# Editing a minibinder against a Duganella histidine kinase

The target is a histidine kinase from Duganella, possibly a single domain of it.

Target sequence: MQTSYSSKRVLIVDDNAQAADVASELLDLCGYQTAVAYGGQQGLQAAASFAPDVILLDLGMPGMDGFQLAAALRARPDFRDVALVAFSAWGDNFTRQRTRAAGFDQHLTKPASLDEIVDTIAAACHA

Starting binder sequence: SRITPERLARLARKMRAFLADAIERNGGDEESEEVRALAAWLVERYKRVYERYLEQERRRRARQ

Modelled complex:
Amino acid sequence: MQTSYSSKRVLIVDDNAQAADVASELLDLCGYQTAVAYGGQQGLQAAASFAPDVILLDLGMPGMDGFQLAAALRARPDFRDVALVAFSAWGDNFTRQRTRAAGFDQHLTKPASLDEIVDTIAAACHA
Amino acid sequence: SRITPERLARLARKMRAFLADAIERNGGDEESEEVRALAAWLVERYKRVYERYLEQERRRRARQ
Repeated sequence: MQTSYSSKRVLIVDDNAQAADVASELLDLCGYQTAVAYGGQQGLQAAASFAPDVILLDLGMPGMDGFQLAAALRARPDFRDVALVAFSAWGDNFTRQRTRAAGFDQHLTKPASLDEIVDTIAAACHA
Repeated sequence: SRITPERLARLARKMRAFLADAIERNGGDEESEEVRALAAWLVERYKRVYERYLEQERRRRARQ
């Protein structure tokens, strides 16, 4: 029986719908189960209905941004164990410290290779 | 889940939609740095998935 591929559930939250859809399709082809949300409010609702293992959160969304979504998720016990991966155009030490302080498990800098995304998800799930 | 030619075609359609949106955001300028960088990124990701598909097919045949 084939049992070795990942079945982790990944929610992608990014207000750029085309970017989210491509990321979702790429990860689906890597063996993940995926869902997309195109904003922070929608992301919070999708987290409840999809029950992800990992959420890739774009930090620079209008309205509810990635830090606000992370805070909302961390305030709820039902998402205590969900891994949060920040996805940001900024990779400097200040931004990485800010994401660690905000409770993100990993930080992924745009643009990221497919291998970087997969490796980061794996690291977030094992933490 | 198995990579199929149909799933590869779906990825390509989504990548084309992403690129088209980026062109529009840049005023229709297909030669802007943002559009050129995105196009290069999309090509490299498609190649990576296609290599995974080829390896999947090699392994499937080897199990006969």

All structures and binding effects described here are computed predictions, and none has been measured.

## K14->R

The starting binder is the first template, meaning the best design so far. Its K14, on helix 1, lies against target D21 and forms a salt bridge with target E25. Would K14->R compromise the binder's hold?

Yes, the predicted hold weakens. Arginine keeps the bridge but no longer packs against target E25, suggesting that shape matters here as well as charge.

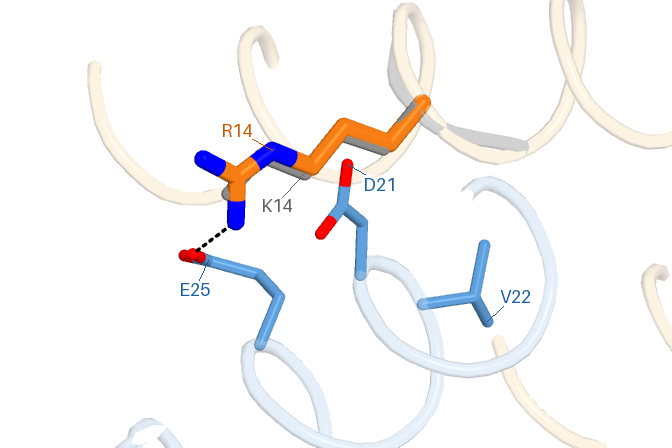
K14->R beside target D21, V22 and E25, with the old side chain gray, the new one orange and target residues blue. In every panel, a dashed line is a polar contact in that particular model; the text goes by what most predictions agree on, which may be fewer bonds.

## R52->M

Binder R52, on helix 2, only grazes target C30 and D115. If R52->M were made, would binding suffer?

No, predicted binding improves, and this candidate becomes the template. Methionine settles against target C30, whose small, fairly nonpolar side chain probably suits it better than a charged arginine.

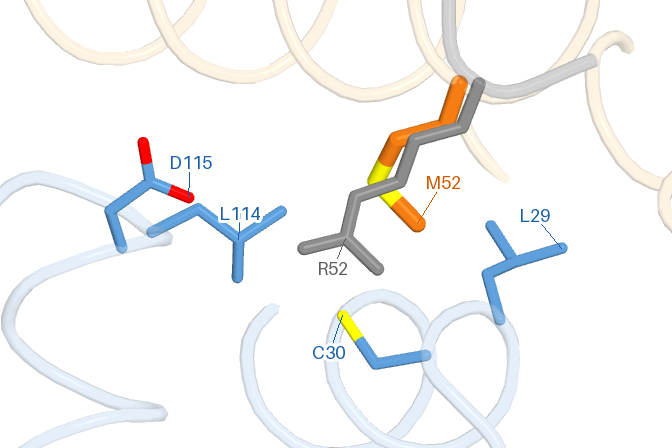
R52->M among target L29, C30, L114 and D115.

## S1->A, R25->W and R48->M

Binder S1, in the opening loop, brushes target D28 and G31, while R25 on helix 1 brushes target N16. R48 on helix 2 rests on target L114 and pairs with target D115. Would a candidate with S1->A, R25->W and R48->M bind better or worse than the template?

Far worse, by prediction. A1 stays peripheral, W25 finds no lasting partner, and M48 loses the salt bridge. Binder R45 and M52 also lose contacts. The missing charge pair is a plausible cause, though no edit is isolated.

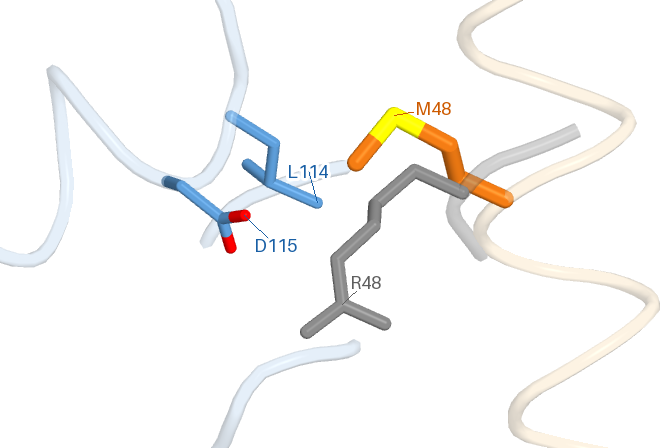
R48->M beside target L114 and D115.

## R7->V, M15->V and R45->E

On helix 1, R7 holds target D28 by a salt bridge and a backbone hydrogen bond and leans on target L29; M15 meets target V22. On helix 2, R45 touches target L26, S113 and L114 and hydrogen-bonds to the backbone of target A112. What is the net effect of R7->V, M15->V and R45->E?

A large predicted loss, with no reliable bound arrangement. The valines may be too short, and glutamate may be unwelcome near an acidic surface, but these effects cannot be separated.

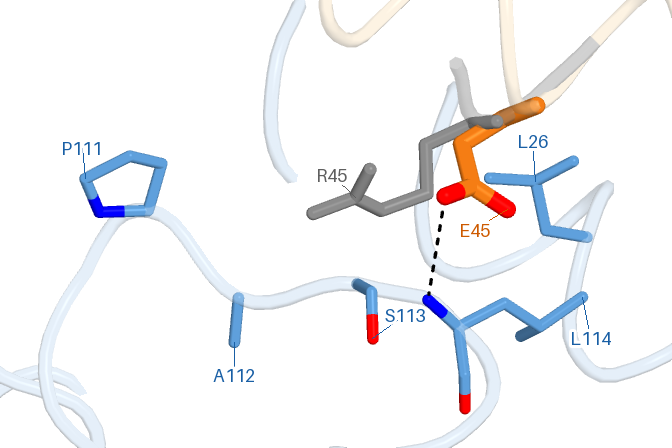
R45->E near target L26 and P111 through L114.

## A17->V, D21->A and V43->K

On binder helix 1, A17 grazes target Q18 and the binder's D21 packs against it. V43, on helix 2, has no regular target partner. Would A17->V, D21->A and V43->K make binding weaker or stronger?

Stronger, as modelled, and all three edits enter the template. V17 and A21 meet target Q18 much as before, and K43 stays off the interface, so contacts do not explain the gain. A more positive overall charge may suit this acidic site, but no single edit can be credited.

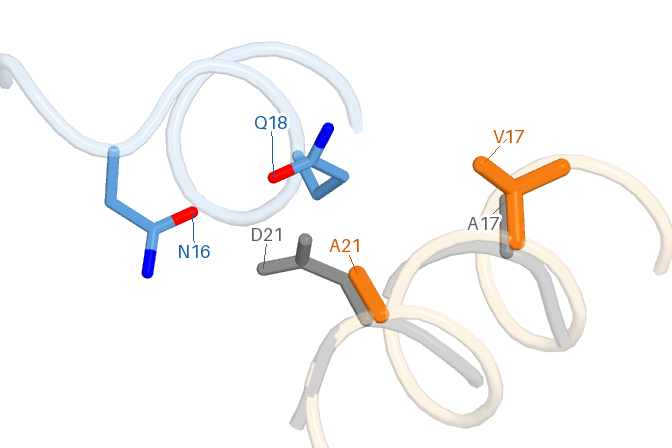
D21->A and A17->V beside target N16 and Q18.

## F18->Q

Binder F18, on helix 1, lies across Q18, A19 and V22 of a target helix. Would F18->Q compromise the hold?

Yes, the predicted hold is severely weakened, and no dependable pose emerges. Losing the ring's nonpolar packing may be more than this particular template can absorb, though there are no new contacts to confirm that.

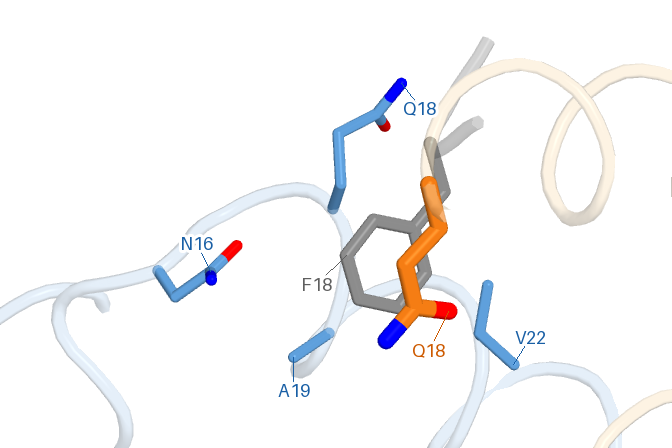
F18->Q with target N16, Q18, A19 and V22.

## W41->L

Binder W41, on helix 2, rests against P111 in a target loop. If W41->L were made, would binding suffer?

Yes, predicted binding suffers greatly, and the binder's placement becomes uncertain. Leucine is also hydrophobic, so the loop probably needs something more particular to tryptophan: its broad ring, or the ring NH that bonds to the backbone of target A112 in the starting design.

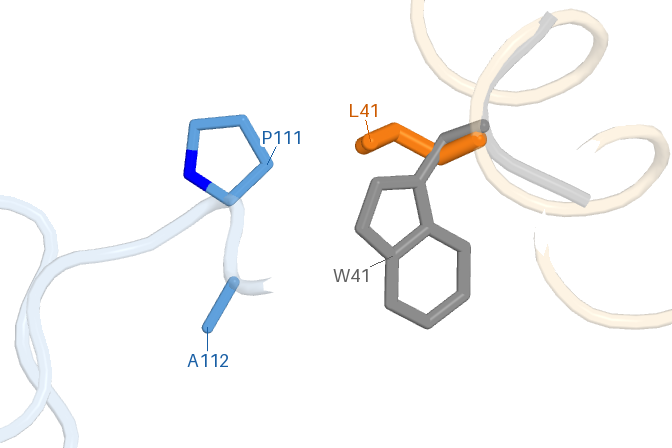
W41->L near target P111 and A112, with the candidate laid onto the template's pose.

## R7->H, L11->N and A21->Y

Along binder helix 1, R7 engages target D28 and L29, L11 nestles among target E25, L26 and L29, and A21 meets target Q18. Would the candidate with R7->H, L11->N and A21->Y bind better or worse?

Much worse, the prediction says, with no trustworthy complex. Placing polar asparagine against the target's leucines is a reasonable suspect, although histidine or the bulky tyrosine could contribute.

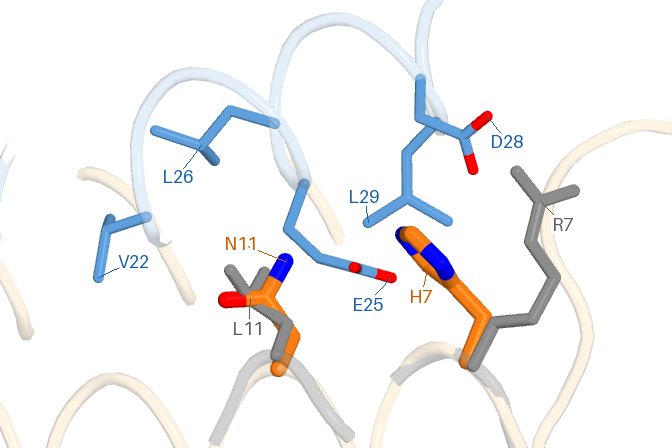
L11->N and R7->H near target E25, L26, D28 and L29, overlaid on the template's pose.

## R45->Q

Binder R45 reaches from helix 2 to target L26, S113 and L114, and hydrogen-bonds to the backbone of target A112. What is the net effect of R45->Q?

A predicted gain, and the edit joins the template. Glutamine still touches target L26 and S113 but now bonds to the backbone of target L114, against which binder R48 stops packing. The shorter, neutral amide can both donate and accept hydrogen bonds, and may fit the backbone here more comfortably.

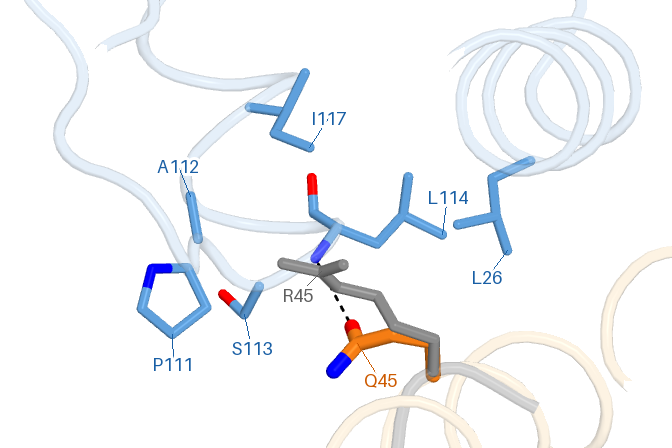
R45->Q among target L26, A112, S113 and L114.

## R7->Y, M15->V and Q45->T

Binder R7 grips target D28 and L29, M15 touches target V22, and Q45 bonds to the backbone of target L114. Would R7->Y, M15->V and Q45->T leave binding weaker or stronger?

Far weaker, as computed, and no convincing pose is found. Valine and threonine are short, branch near the backbone and favor helices less, so both reach and helix stability may suffer. M15->V appears in both this loss and an earlier one, but always with other edits.

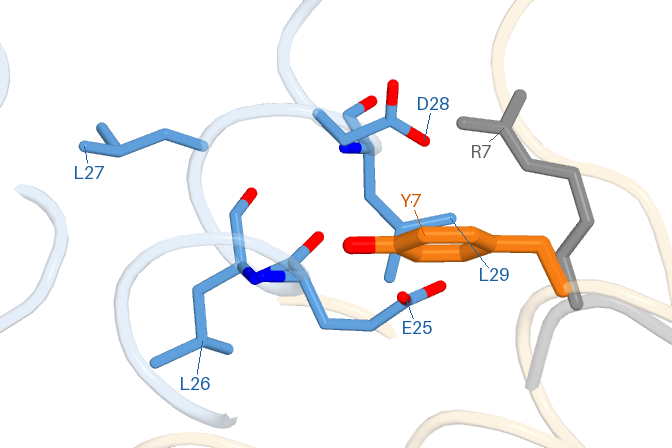
R7->Y beside target E25 through L29, superimposed on the template's pose.

## R7->A

Binder R7 supplies a salt bridge and a backbone hydrogen bond to target D28, plus packing against target L29. Would R7->A alone compromise the hold?

Unlikely; the predicted hold stays about the same, and the template keeps R7. Alanine merely skims target E25 and L29, and binder R10 also loses its bridge to target D28. Those links therefore seem dispensable, perhaps because water competes for them. Their loss alone probably does not explain the earlier setbacks involving R7.

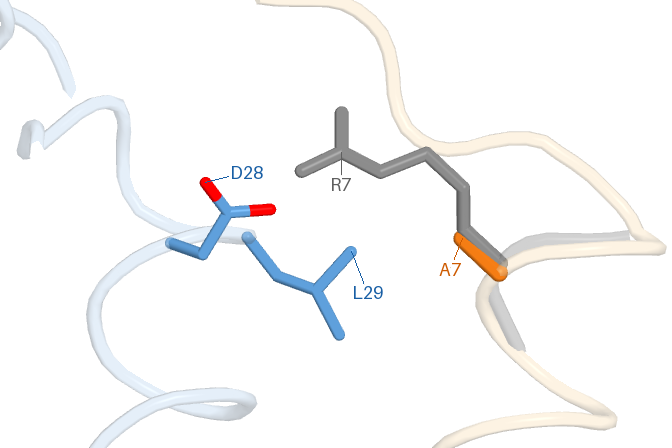
R7->A beside target D28 and L29.

## R2->P, F18->Q and R25->A

Binder R2, in the opening loop, has no lasting target contact. F18 covers target Q18, A19 and V22, and R25 grazes target N16. If R2->P, F18->Q and R25->A were made, would binding suffer?

No, it is expected to hold steady, and the template is unchanged. P2 and A25 stay off the interface, while the new glutamine meets the same partners as phenylalanine. Either the accompanying edits or the newer template may account for this tolerance.

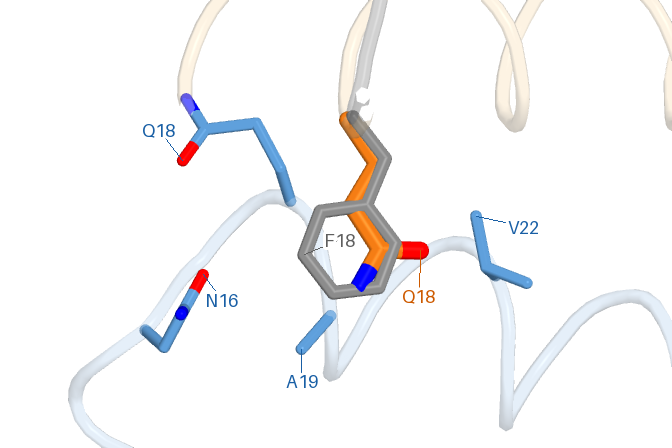
F18->Q against target N16, Q18, A19 and V22.

## R25->Y

Binder R25, on helix 1, makes only glancing contact with target N16. Would the R25->Y candidate bind better or worse?

Neither; predicted binding is about the same, so R25 stays. Like tryptophan and alanine before it, tyrosine finds no stable partner, suggesting that this position lies outside the useful interface.

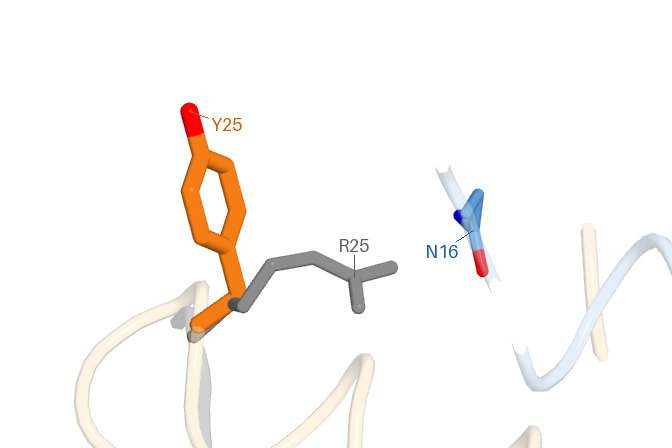
R25->Y near target N16.

## R2->P

Binder R2 sits ahead of helix 1 without consistently touching the target. What is the net effect of R2->P alone?

Essentially none is predicted, and the edit is not kept. Proline makes no lasting contact either, and its rigidity is probably harmless in a terminal loop. Binder W41 loses its packing against target P111 at no evident cost, so that contact alone may not explain tryptophan's value.

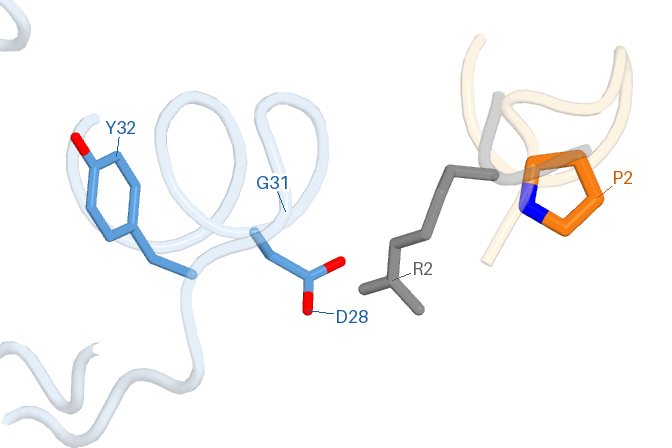
R2->P with target D28, G31 and Y32.

## F18->Q with Q45 in place

Binder F18 still lies over target Q18, A19 and V22. Would F18->Q alone make this template bind more weakly or more strongly?

Probably neither; the predictions are roughly equal, and F18 stays. Glutamine keeps the same partners without help from R2->P or R25->A. Only R45->Q separates this candidate from the F18->Q candidate that fared so poorly, so Q45 may anchor the binder well enough to make the ring optional.

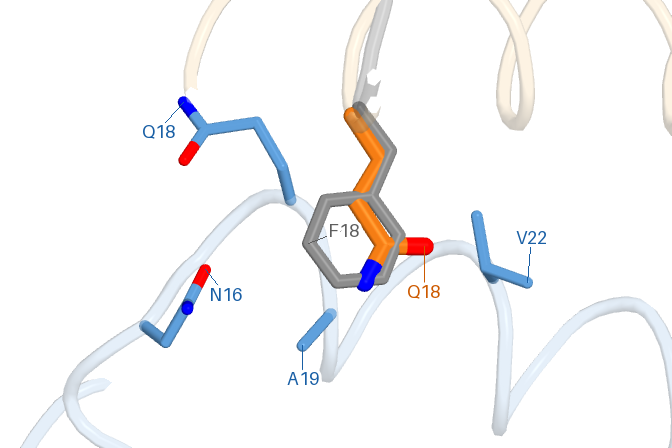
F18->Q facing target N16, Q18, A19 and V22.

## R7->Q, F18->R and R48->Y

Binder R7 and R48 form salt bridges with target D28 and D115 respectively, while F18 covers target Q18, A19 and V22. Would R7->Q, F18->R and R48->Y compromise the hold?

Yes, the modelled hold weakens sharply. Q7 retains only target L29, and R18 keeps phenylalanine's partners. Y48 touches target M1 and L114 but trades the bridge to target D115 for a hydrogen bond. Since R7->A is tolerated, suspicion falls on that trade, or on placing R18's charge against nonpolar target residues.

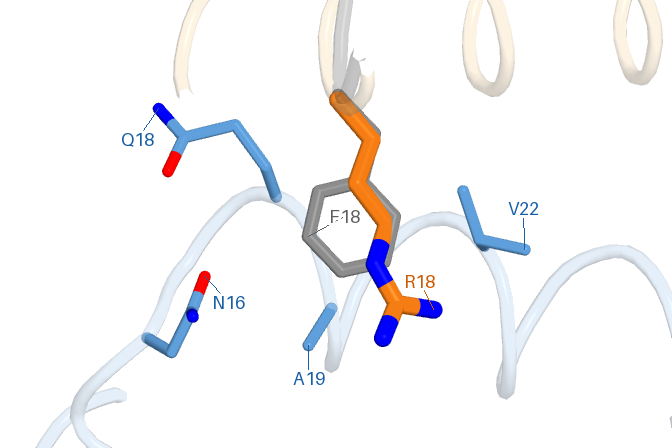
F18->R beside target N16, Q18, A19 and V22.

## M52->V

Binder M52, on helix 2, rests against target C30. If M52->V were made, would binding suffer?

No, computed binding holds steady, and the template keeps M52. Valine packs against target M1 instead. This position seems to accept different nonpolar side chains, provided they find a nonpolar neighbor.

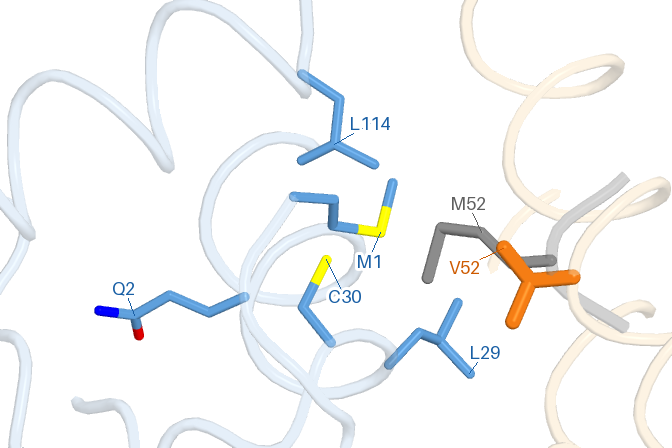
M52->V among target M1, L29, C30 and L114.

## I3->L, R10->Y and K14->E

Binder I3, in the opening loop, touches target L29. On helix 1, R10 forms salt bridges with target E25 and D28, and K14 also pairs with target E25. Would the candidate with I3->L, R10->Y and K14->E bind better or worse?

Far worse, by prediction. L3 still meets target L29, but Y10 lies against target E25 without a charge pair, and E14 brings a negative charge close to that same glutamate. Repulsion in place of attraction is the likely cause.

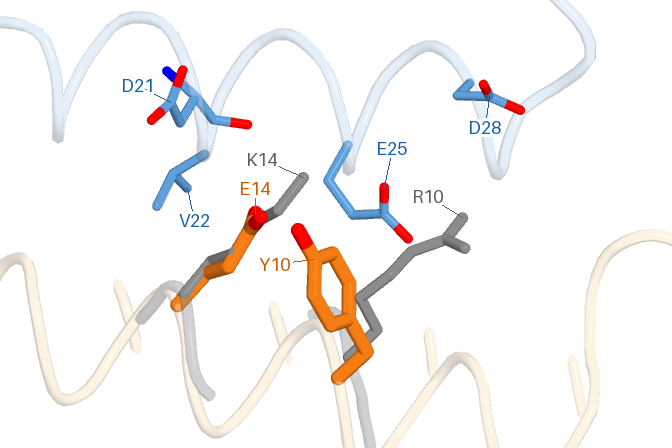
K14->E and R10->Y near target D21, V22, E25 and D28.

## R10->Y

Binder R10 lies along target E25 and pairs with both it and target D28. What is the net effect of R10->Y alone?

Little or none is predicted, and R10 stays. Tyrosine keeps the packing while other contacts rearrange: binder R7 gains a bridge to target E25, and K14 gains one to target D21, which may compensate. This points to K14->E in the previous loss, although it may act together with the other edits.

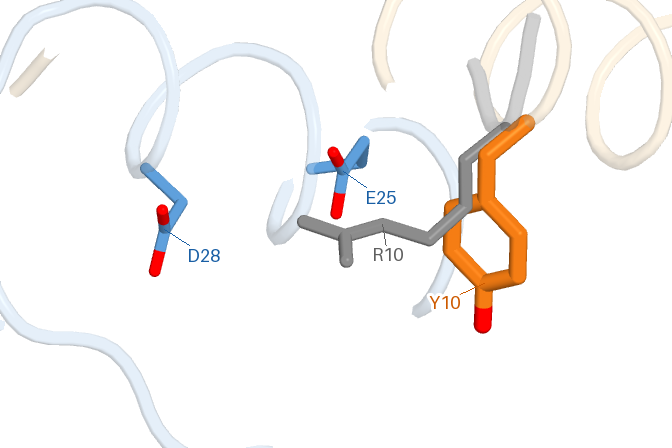
R10->Y beside target E25 and D28.

## The resulting design

The best design is the template reached with R45->Q, which also carries A17->V, D21->A, V43->K and R52->M. It is predicted to bind far better than the start, with a confidently modelled interface.

Final binder sequence: SRITPERLARLARKMRVFLAAAIERNGGDEESEEVRALAAWLKEQYKRVYEMYLEQERRRRARQ

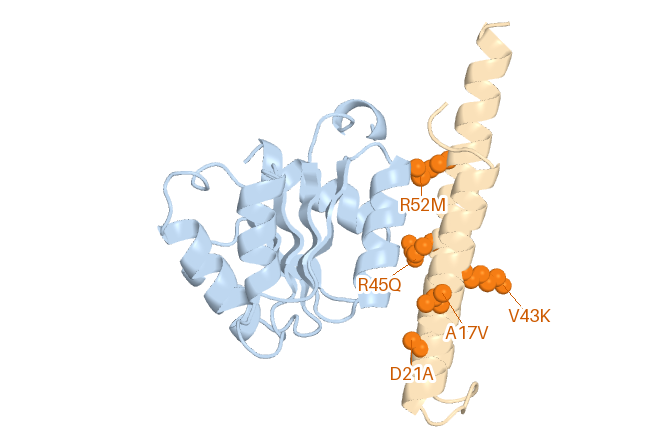
The whole final complex, with the target pale blue, the binder pale orange and side chains that differ from the start as orange spheres.

## What this target wants from a binder

Along helix 1, the predictions favor nonpolar packing bordered by positive charge. Binder L11, M15 and F18 cover target A19, V22, L26 and L29, although L11 and M15 are never edited alone, and glutamine can replace F18 once Q45 is present. Position 14 prefers lysine to arginine opposite target E25. R7 and R10 can each give up their salt bridges individually, and positions 2 and 25 appear permissive.

Along helix 2, they favor tryptophan at 41 beside the target loop, glutamine at 45 to reach the backbone of target L114, and methionine or valine at 52. Position 48 probably needs a positive charge facing target D115.

The predictions argue against shrinking W41 to leucine. Less certainly, because the evidence comes from combined edits, they also discourage acidic residues at 14 or 45, a polar residue at 11, short branched residues at 15 or 45, and an uncharged residue at 48.